The target is a winged helix-turn-helix transcriptional regulator from a Bdellovibrionales bacterium.

Target sequence: MQETKQHYNYKDLSIIFSLLSSELRLRIIHHLSQQESTVSEIVARVDASKHNVSQQLKSLSILGIVERKKVGRFVYCKLKGEFDWSMVEQLQLKTSPMMTHLSPSNDPVCQQEDQKELSA

Starting minibinder sequence: DEDLRKFIRNIRNIGFSAFQMVVANAIANGGSDPKKAEKEIKEAVKAFEEFLKKLEKLEKKLLKELKKKKKG

Predicted structure:
């Protein structure tokens, strides 16, 4: 019981599959596997609202899949590491609401991610 | 596209590895409650089948969209 704490149970499996089968989330991860990008660049690639993309990026950052960094008024996103099976072992599966249901973000940072469009 | 197919294959492999871990864990713990273990394995199989269906559908959709972009 105490040898490893990486035992996945049925609940963890459901969370992992939900993570891996979301079309929008997978489009974002696929794009980031090729290049780091701002939120606006990701929105241009995927068919979703900026708020939806921002919510997904926040969730992926909490899960430890994506890193976000601010350069001036822009937020750049990149994959934190290699996207393979080892990533699943390192996942922090503590935040059930963030993985199954995405609520609208009230975080001011999400609104700041629109600034690239204002400057263009 | 080979890159997209490889990406989807990696996702499938990740899902399968997680599924195998759950089944193995249910078997290892099933000695104390075999009915619970059987139910957990059944739920895992169902979830994995649903995952594979969603992933296959997504792969076809993305490949179709990629073909449309490449004609331009």
């Amino acid at each position: 019981m105490q040898e490893t704490k990486q035992h996945y149970n049925y609940k963890d499996l459901s969370i992992i599959f939900s993570l891996l089968s979301s079309e929008l989330r997978l489009r974002i991860i696929h794009h980031l596997s090729q290049q780091e990008s701002t939120v606006s660049e990701i929105v241009a690639r995927v068919d979703a609202s900026k708020h939806n993309v921002s919510q997904q990026l926040k969730s992926l950052s909490i899960l430890g899949i994506v890193e976000r960094k601010k350069v001036g008024r822009f937020v750049y996103c990149k994959l934190k590491g290699e996207f393979d099976w080892s990533m699943v072992e390192q996942l922090q599966l503590k935040t059930s609401p963030m993985m199954t249901h995405l609520s609208p973000s009230n975080d001011p940072v999400c609104q700041q991610e629109d600034q690239k469009e204002l400057s263009a | 596209d080979e890159d997209l197919r490889k990406f989807i294959r990696n996702i499938r492999n990740i899902g399968f590895s997680a599924f195998q871990m759950v089944v193995a864990n249910a078997i290892a713990n099933g000695g104390s409650d075999p009915k619970k273990a059987e139910k957990e394995i059944k739920e895992a199989v169902k979830a994995f089948e649903e995952f594979l269906k969603k992933l296959e559908k997504l792969e076809k959709k993305l490949l179709k969209e990629l073909k449309k972009k490449k004609k331009g």

All structures and outcomes here were computed, not measured, with each effect judged by comparing predicted interfaces.

## Variant 1: position 7

This variant had methionine in place of Phe7, a residue of the binder's first helix that lay against the target's Ile29, His30 and Phe83. The computed result was much weaker binding, and the starting sequence remained the working design. No reliable pose emerged. A flexible chain may have filled this site less firmly than the ring.

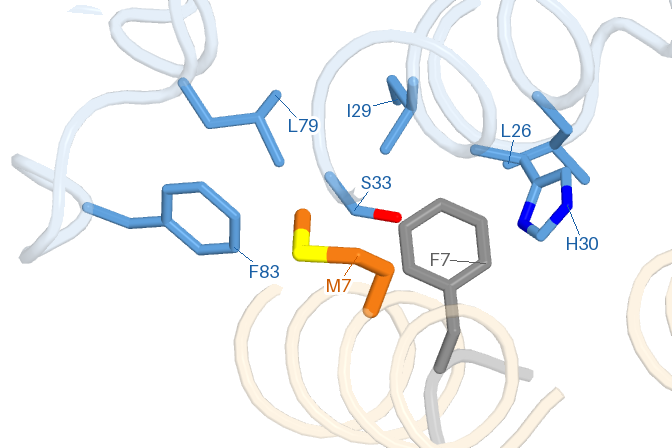
Methionine in place of Phe7 near the target's Ile29, His30 and Phe83, with the old side chain gray, the new one orange and target residues blue. Throughout, dashed lines are the polar contacts of just the one model drawn; the text counts only contacts that most of the models share.

## Variant 2: position 15

Methionine went in place of Gly15, a first-helix residue that only grazed the target's Phe17 and Leu20. The variant showed greatly reduced predicted binding and was set aside. The model could not place it with confidence. Glycine has no side chain, and probably let the helix approach the target more closely than methionine could.

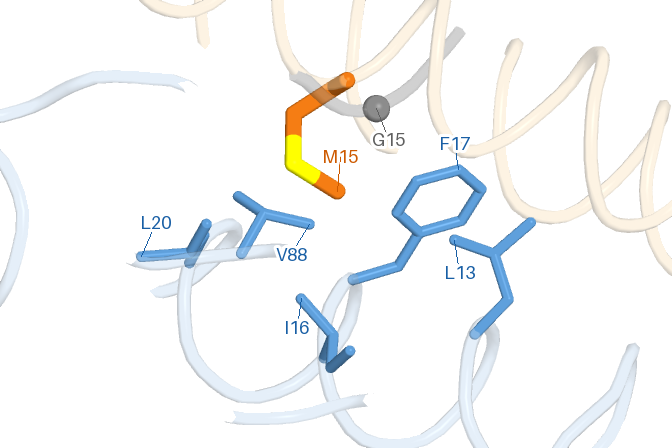
Methionine in place of Gly15, with the target's Ile16, Phe17 and Leu20.

## Variant 3: position 44

In the binder's second helix, tryptophan stood in place of Ala44, which had brushed the target's Tyr10 and Leu13. In the model, this made the binder far less sticky toward the target, so alanine stayed. The pose became uncertain, perhaps because there was too little room for so large a ring.

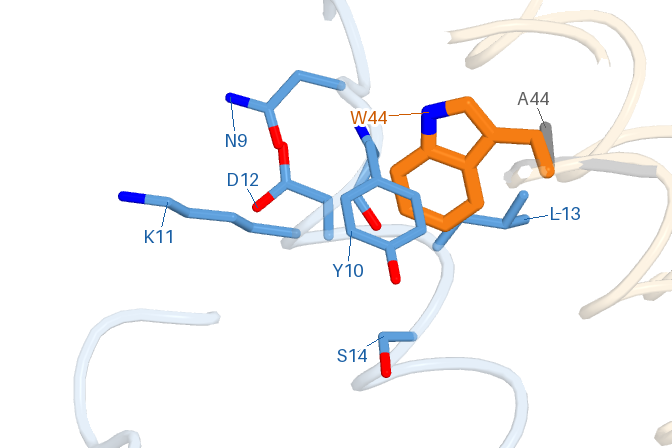
Tryptophan in place of Ala44, laid onto the earlier pose beside the target's Tyr10 and Leu13.

## Variant 4: position 11

This variant put leucine in place of the binder's Ile11, which sat among the target's Leu20, Leu26 and Phe83. The predicted binding call was a large loss, and the replacement was dropped. No dependable complex formed in the model. The two residues are equal in size but branch at different carbons, so shape seemed to matter at this hydrophobic site.

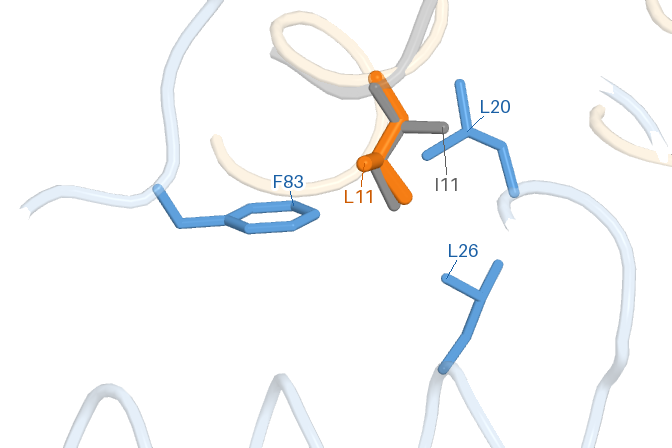
Leucine in place of Ile11, laid onto the earlier pose among the target's Leu20, Leu26 and Phe83.

## Variant 5: positions 7 and 40

The binder took leucine in place of Phe7 and isoleucine in place of Glu40. Phe7 had touched the target's Ile29, His30 and Phe83, and Glu40, in the second helix, its Tyr10. Carrying both, the binder was severely impaired in predicted binding relative to the working design, and neither was kept. There was no trustworthy pose to inspect, and this pairing could not separate the lost ring from the lost charge.

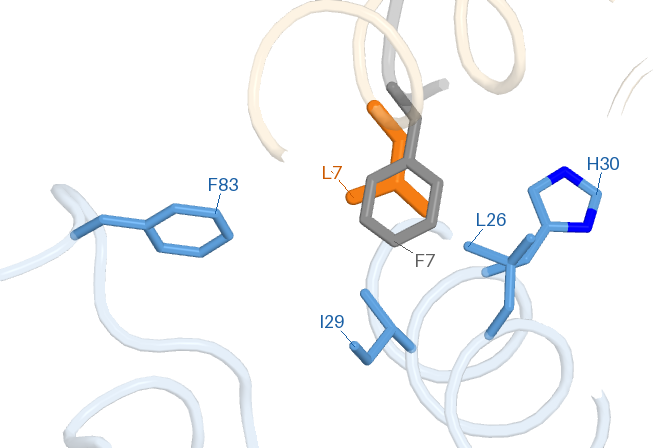
Leucine in place of Phe7, with the target's Leu26, Ile29, His30 and Phe83.

## Variant 6: positions 14 and 48

Aspartate went in place of Ile14, and tryptophan in place of Phe48. The binder's Ile14 had nestled among the target's Leu20, Phe83, Asp84, Trp85 and Val88, while Phe48 met the target's Phe17. Much weaker binding was computed for the pair, which was discarded. Its placement was unresolved. Burying an acid among hydrophobic residues and near the target's Asp84 was probably costly, though the larger ring could also have contributed.

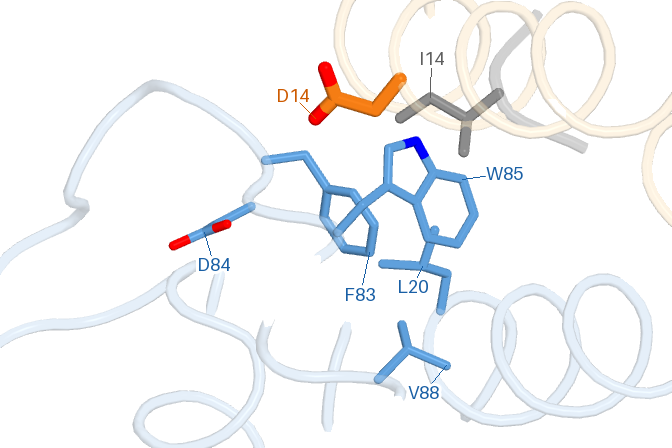
Aspartate in place of Ile14, with the target's Leu20, Phe83, Asp84, Trp85 and Val88.

## Variant 7: positions 11 and 15

This variant combined methionine in place of Ile11 with leucine in place of Gly15. The old residues had, respectively, pressed against the target's Leu20, Leu26 and Phe83 and skimmed its Phe17 and Leu20. The variant showed sharply reduced predicted binding and was not adopted. It had no convincing pose. Both positions had already resisted single replacements, so altered shape or added bulk could each have been responsible.

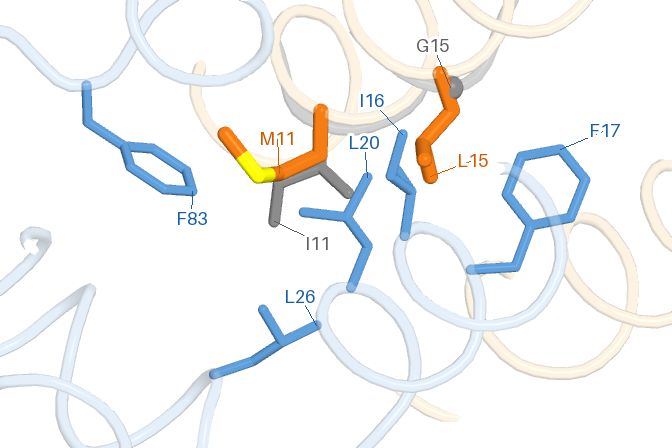
Methionine in place of Ile11 and leucine in place of Gly15, laid onto the earlier pose by the target's Phe17, Leu20, Leu26 and Phe83.

## Variant 8: position 7

Isoleucine went in place of Phe7, the binder's ring against the target's Ile29, His30 and Phe83. In the model, this left the binder about as sticky as before, and the working design kept phenylalanine. Ile7 still touched Ile29 and His30 but not Phe83. Elsewhere, binder Ile8 and Leu62 gained the target's Leu26, and binder Leu55 gained its Ser21, while Ile11 lost Leu26 and Ile14 lost Asp84. These exchanges may have balanced out, and a ring was evidently not essential.

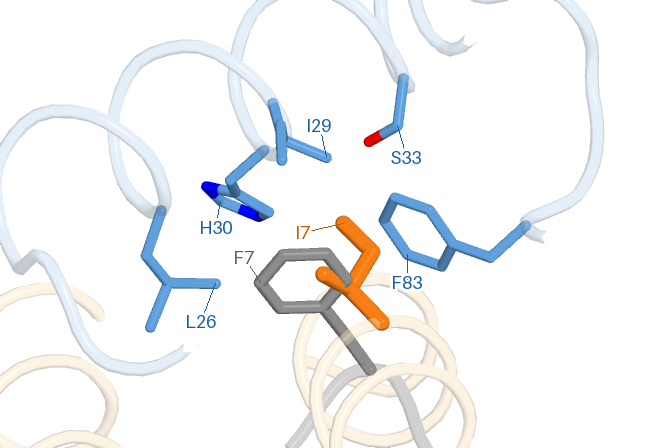
Isoleucine in place of Phe7, with the target's Leu26, Ile29, His30 and Phe83.

## Variant 9: position 51

The second helix received isoleucine in place of Phe51, which had covered the target's Phe17, Leu20 and Ser21. The computed binding call was a heavy loss, so Phe51 stayed. The model found no secure arrangement. The smaller side chain probably could not span this patch or reproduce the aromatic contact with the target's Phe17.

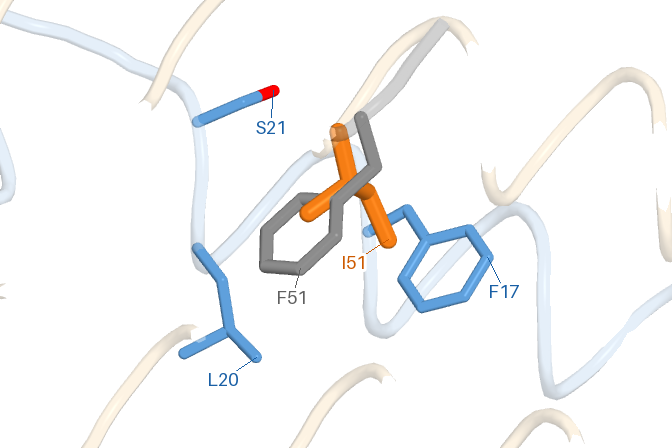
Isoleucine in place of Phe51, laid onto the earlier pose by the target's Phe17, Leu20 and Ser21.

## Variant 10: position 7

This variant had only leucine in place of the binder's Phe7, the neighbor of the target's Ile29, His30 and Phe83. Carrying it, the binder was greatly impaired in predicted binding, and the working design was unchanged. No reliable pose remained. Leucine alone was thus enough to account for variant 5. Since isoleucine had been tolerated, precise shape seemed to count for more than hydrophobicity.

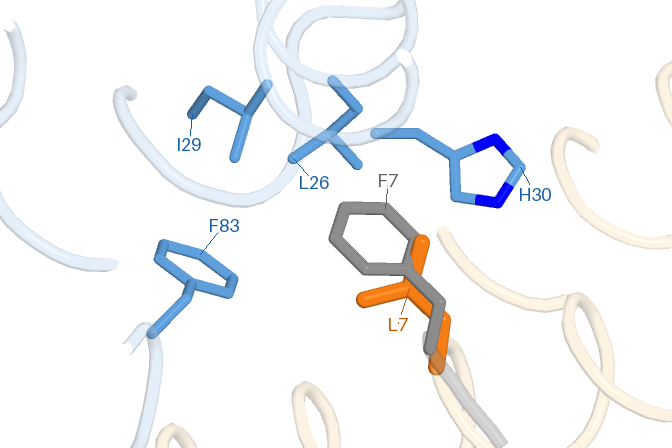
Leucine in place of Phe7, laid onto the earlier pose by the target's Ile29, His30 and Phe83.

## Variant 11: position 17

Lysine went in place of Ser17, a first-helix residue with no consistent target contact. Tighter binding was computed, and this variant became the working design. Lys17 lay against the target's Trp85, as did the binder's Ala18 and Met21, although Phe7 lost touch with the target's Phe83. Lysine's long hydrocarbon stem and positive tip both suit an aromatic ring, and the broader coverage of Trp85 probably explained the gain.

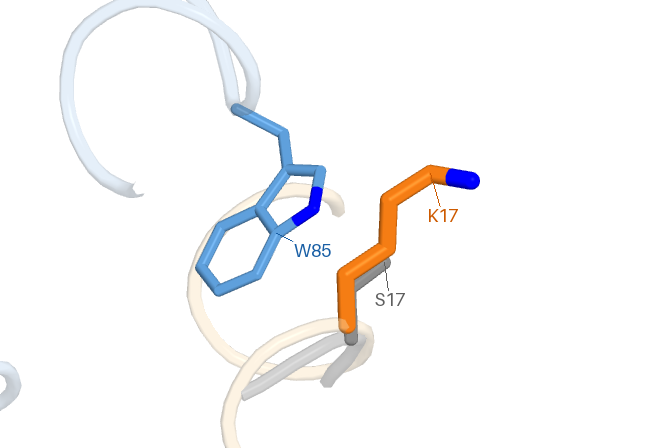
Lysine in place of Ser17, with the target's Trp85.

## Variant 12: positions 14 and 65

The binder took tyrosine in place of Ile14 and asparagine in place of Glu65. Ile14 had touched the target's Leu20, Phe83, Asp84, Trp85 and Val88. Glu65, in the second helix, had formed a salt bridge with the target's Arg27 while lying near its like-charged Glu23. The variant showed reduced predicted binding and was set aside.

The pose shifted, with Tyr14 keeping only Leu20 and Phe83, and Asn65 hardly reaching either charged residue. Binder Asn10 lost its hydrogen bond to the target's Phe83 backbone, Lys17 left Trp85, and Ala18 left Ile16. A poorly fitting ring, the missing salt bridge or both may have been responsible.

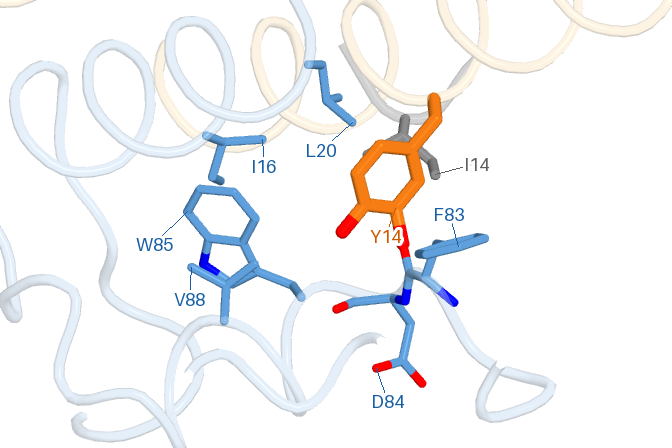
Tyrosine in place of Ile14, with the target's Leu20, Phe83, Asp84, Trp85 and Val88.

## Variant 13: positions 48 and 58

This variant had valine in place of Phe48 and tyrosine in place of Leu58, both in the second helix. Phe48 had met the target's Phe17, and Leu58 its Glu23 and Leu26. In the model, the pair made the binder far less sticky, and neither was kept. Val48 still touched Phe17. Tyr58 retained leucine's partners and added the target's Ser21, hydrogen bonding to its backbone, while binder Lys54 lost Ser21. These contacts did not explain so large a drop.

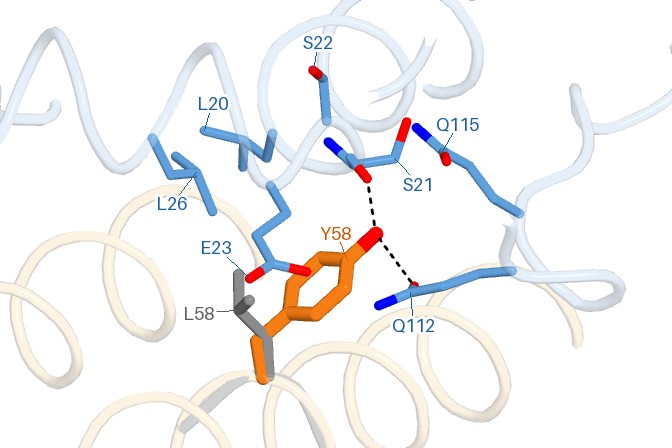
Tyrosine in place of Leu58 near the target's Ser21, Glu23 and Leu26, with the old binder laid onto the new pose.

## Variant 14: position 7

Tryptophan went in place of the binder's Phe7, which by then rested on the target's Leu26, Ile29 and His30. The predicted binding call was a large loss, so phenylalanine stayed. The complex could not be modelled with confidence. The double ring was probably too large for a site that had already proved selective about shape.

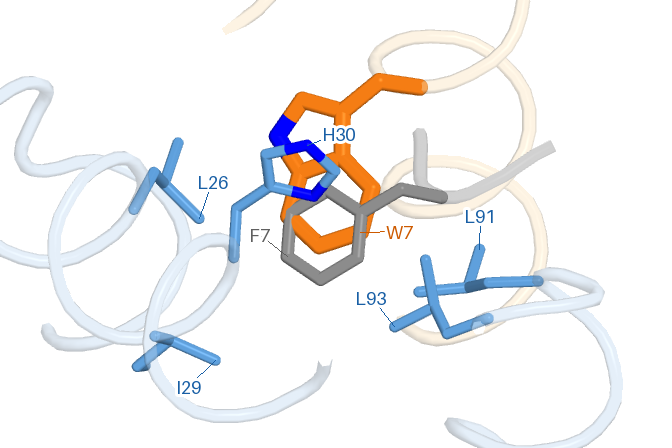
Tryptophan in place of Phe7, with the target's Leu26, Ile29 and His30.

## Variant 15: positions 43 and 58

The second helix took valine in place of Glu43, which had touched the target's Tyr10, and isoleucine in place of Leu58, which had touched its Glu23 and Leu26. Carrying both, the binder was improved in predicted binding and became the working design. Val43 made no consistent target contact, while Ile58 kept both partners and added the target's Ser21. Isoleucine may have fitted more snugly, but removing the glutamate could also have helped, and neither was tested alone.

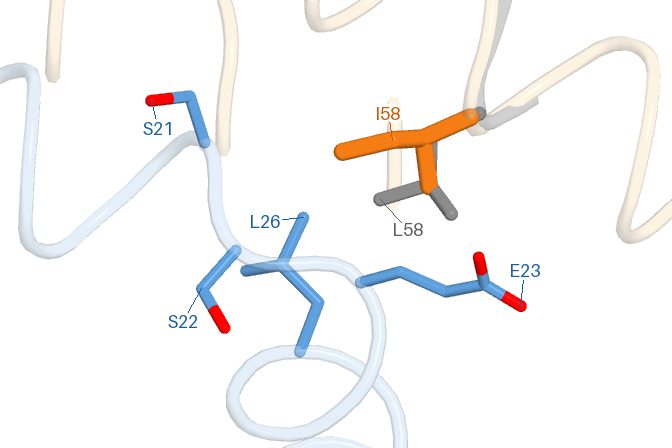
Isoleucine in place of Leu58, with the target's Ser21, Glu23 and Leu26.

## Variant 16: position 58

Methionine went in place of the binder's Ile58, which lay on the target's Ser21, Glu23 and Leu26. Weaker binding was computed, and isoleucine was retained. Met58 touched the same residues, but binder Lys54 lost Ser21, as it had in the variant containing Tyr58. Longer side chains at position 58 may have disturbed that neighboring contact.

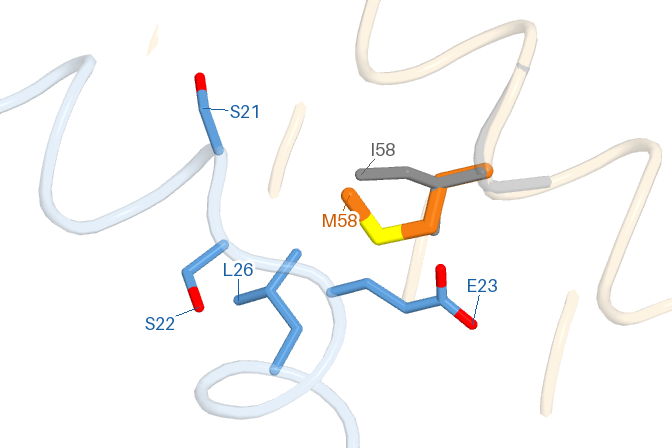
Methionine in place of Ile58 near the target's Ser21, Glu23 and Leu26, with the old binder laid onto the new pose.

## Variant 17: position 47

This variant had valine in place of Ala47, a second-helix residue touching the target's Phe17. It showed essentially unchanged predicted binding and was not carried forward. Val47 likewise met only Phe17, so its extra bulk apparently reached no new partner.

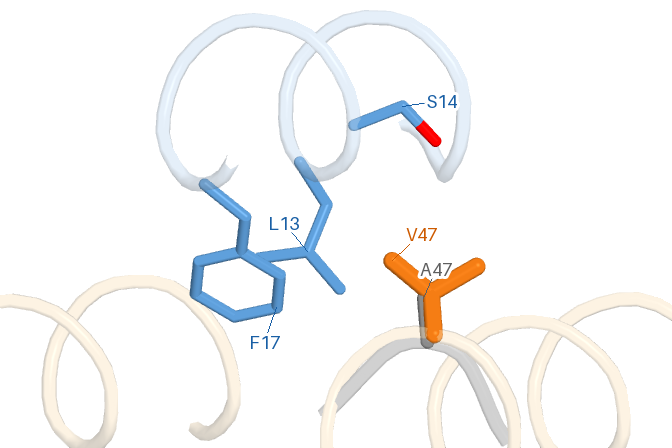
Valine in place of Ala47, with the target's Leu13, Ser14 and Phe17.

## Variant 18: position 47

Leucine went in place of the binder's Ala47, whose sole partner was the target's Phe17. In the model, this made the binder stickier toward the target, and the variant became the working design. Leu47 kept Phe17 and reached the target's Tyr10, Leu13 and Ser14. Extending one carbon farther than valine, it probably filled a largely hydrophobic space that the shorter residues had left open.

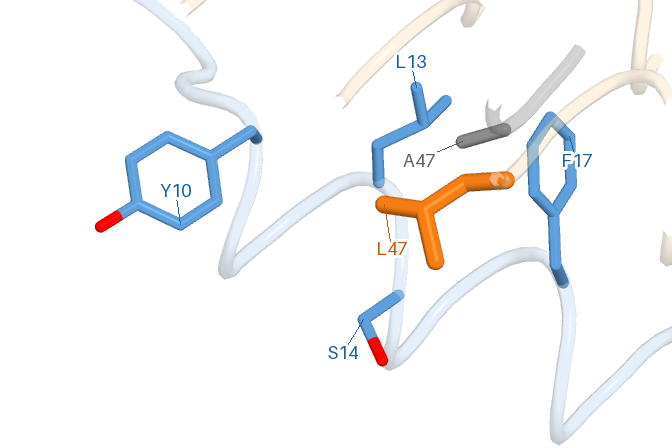
Leucine in place of Ala47, with the target's Tyr10, Leu13, Ser14 and Phe17.

## Variant 19: position 44

The working design received tryptophan in place of Ala44, which only lightly touched the target's Leu13. The computed binding call was a loss, and alanine stayed. Trp44 settled against Leu13, but binder Leu47 lost that same contact. The ring seemed to compete for space, consistent with the crowding suspected in variant 3.

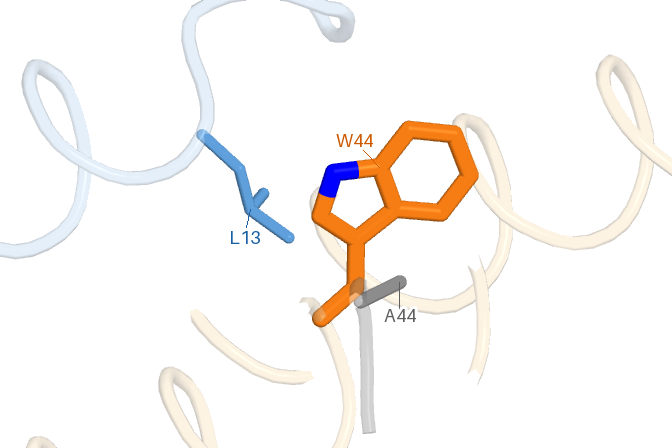
Tryptophan in place of Ala44, with the target's Leu13.

## The resulting design

The best design overall was variant 18: DEDLRKFIRNIRNIGFKAFQMVVANAIANGGSDPKKAEKEIKVAVKLFEEFLKKLEKIEKKLLKELKKKKKG

It carried lysine in place of Ser17, valine in place of Glu43, leucine in place of Ala47 and isoleucine in place of Leu58. Its predicted binding was far better than that of the starting design, and its interface was modelled with confidence. In this complex, binder Val43 also touched the target's Tyr10.

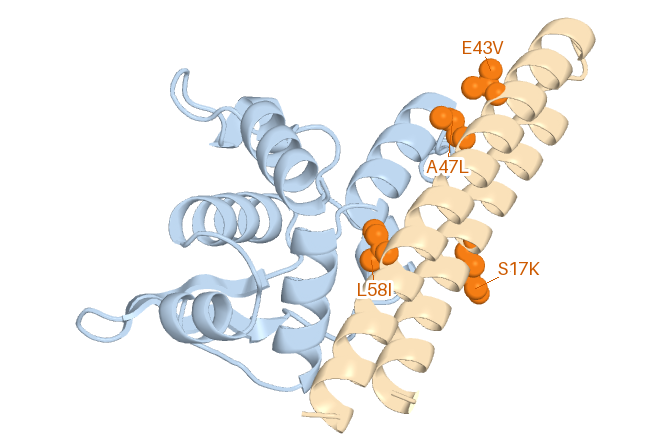
The whole final complex, with the target pale blue, the binder pale orange and the side chains that differ from the start as orange spheres.

## What the predictions favor

On the binder's first helix, the predictions favor closely fitted hydrophobic side chains: phenylalanine at 7 against the target's Leu26, Ile29 and His30, with isoleucine tolerated on the starting design, and isoleucines at 11 and 14 around the target's Leu20 and Phe83. They also favor glycine at 15 and lysine at 17, the latter covering the target's Trp85.

On the second helix, they favor leucine at 47 to reach the target's Tyr10, Leu13, Ser14 and Phe17, and phenylalanine at 51 over its Phe17 and Leu20. Compact isoleucine at 58 suits the target's Ser21, Glu23 and Leu26, although its predicted gain was shared with Val43. The evidence for Ile14, Phe48 and the salt bridge from binder Glu65 to target Arg27 is less direct, since each was changed only in combination.

The predictions argue against bulk at binder positions 15 and 44, methionine at 58, a smaller residue such as isoleucine at 51, and methionine, leucine or tryptophan at 7. Even leucine at 11 was poorly tolerated. They favor preserving the shape of the hydrophobic center and extending side chains toward nearby uncovered surface, without displacing contacts the binder already makes.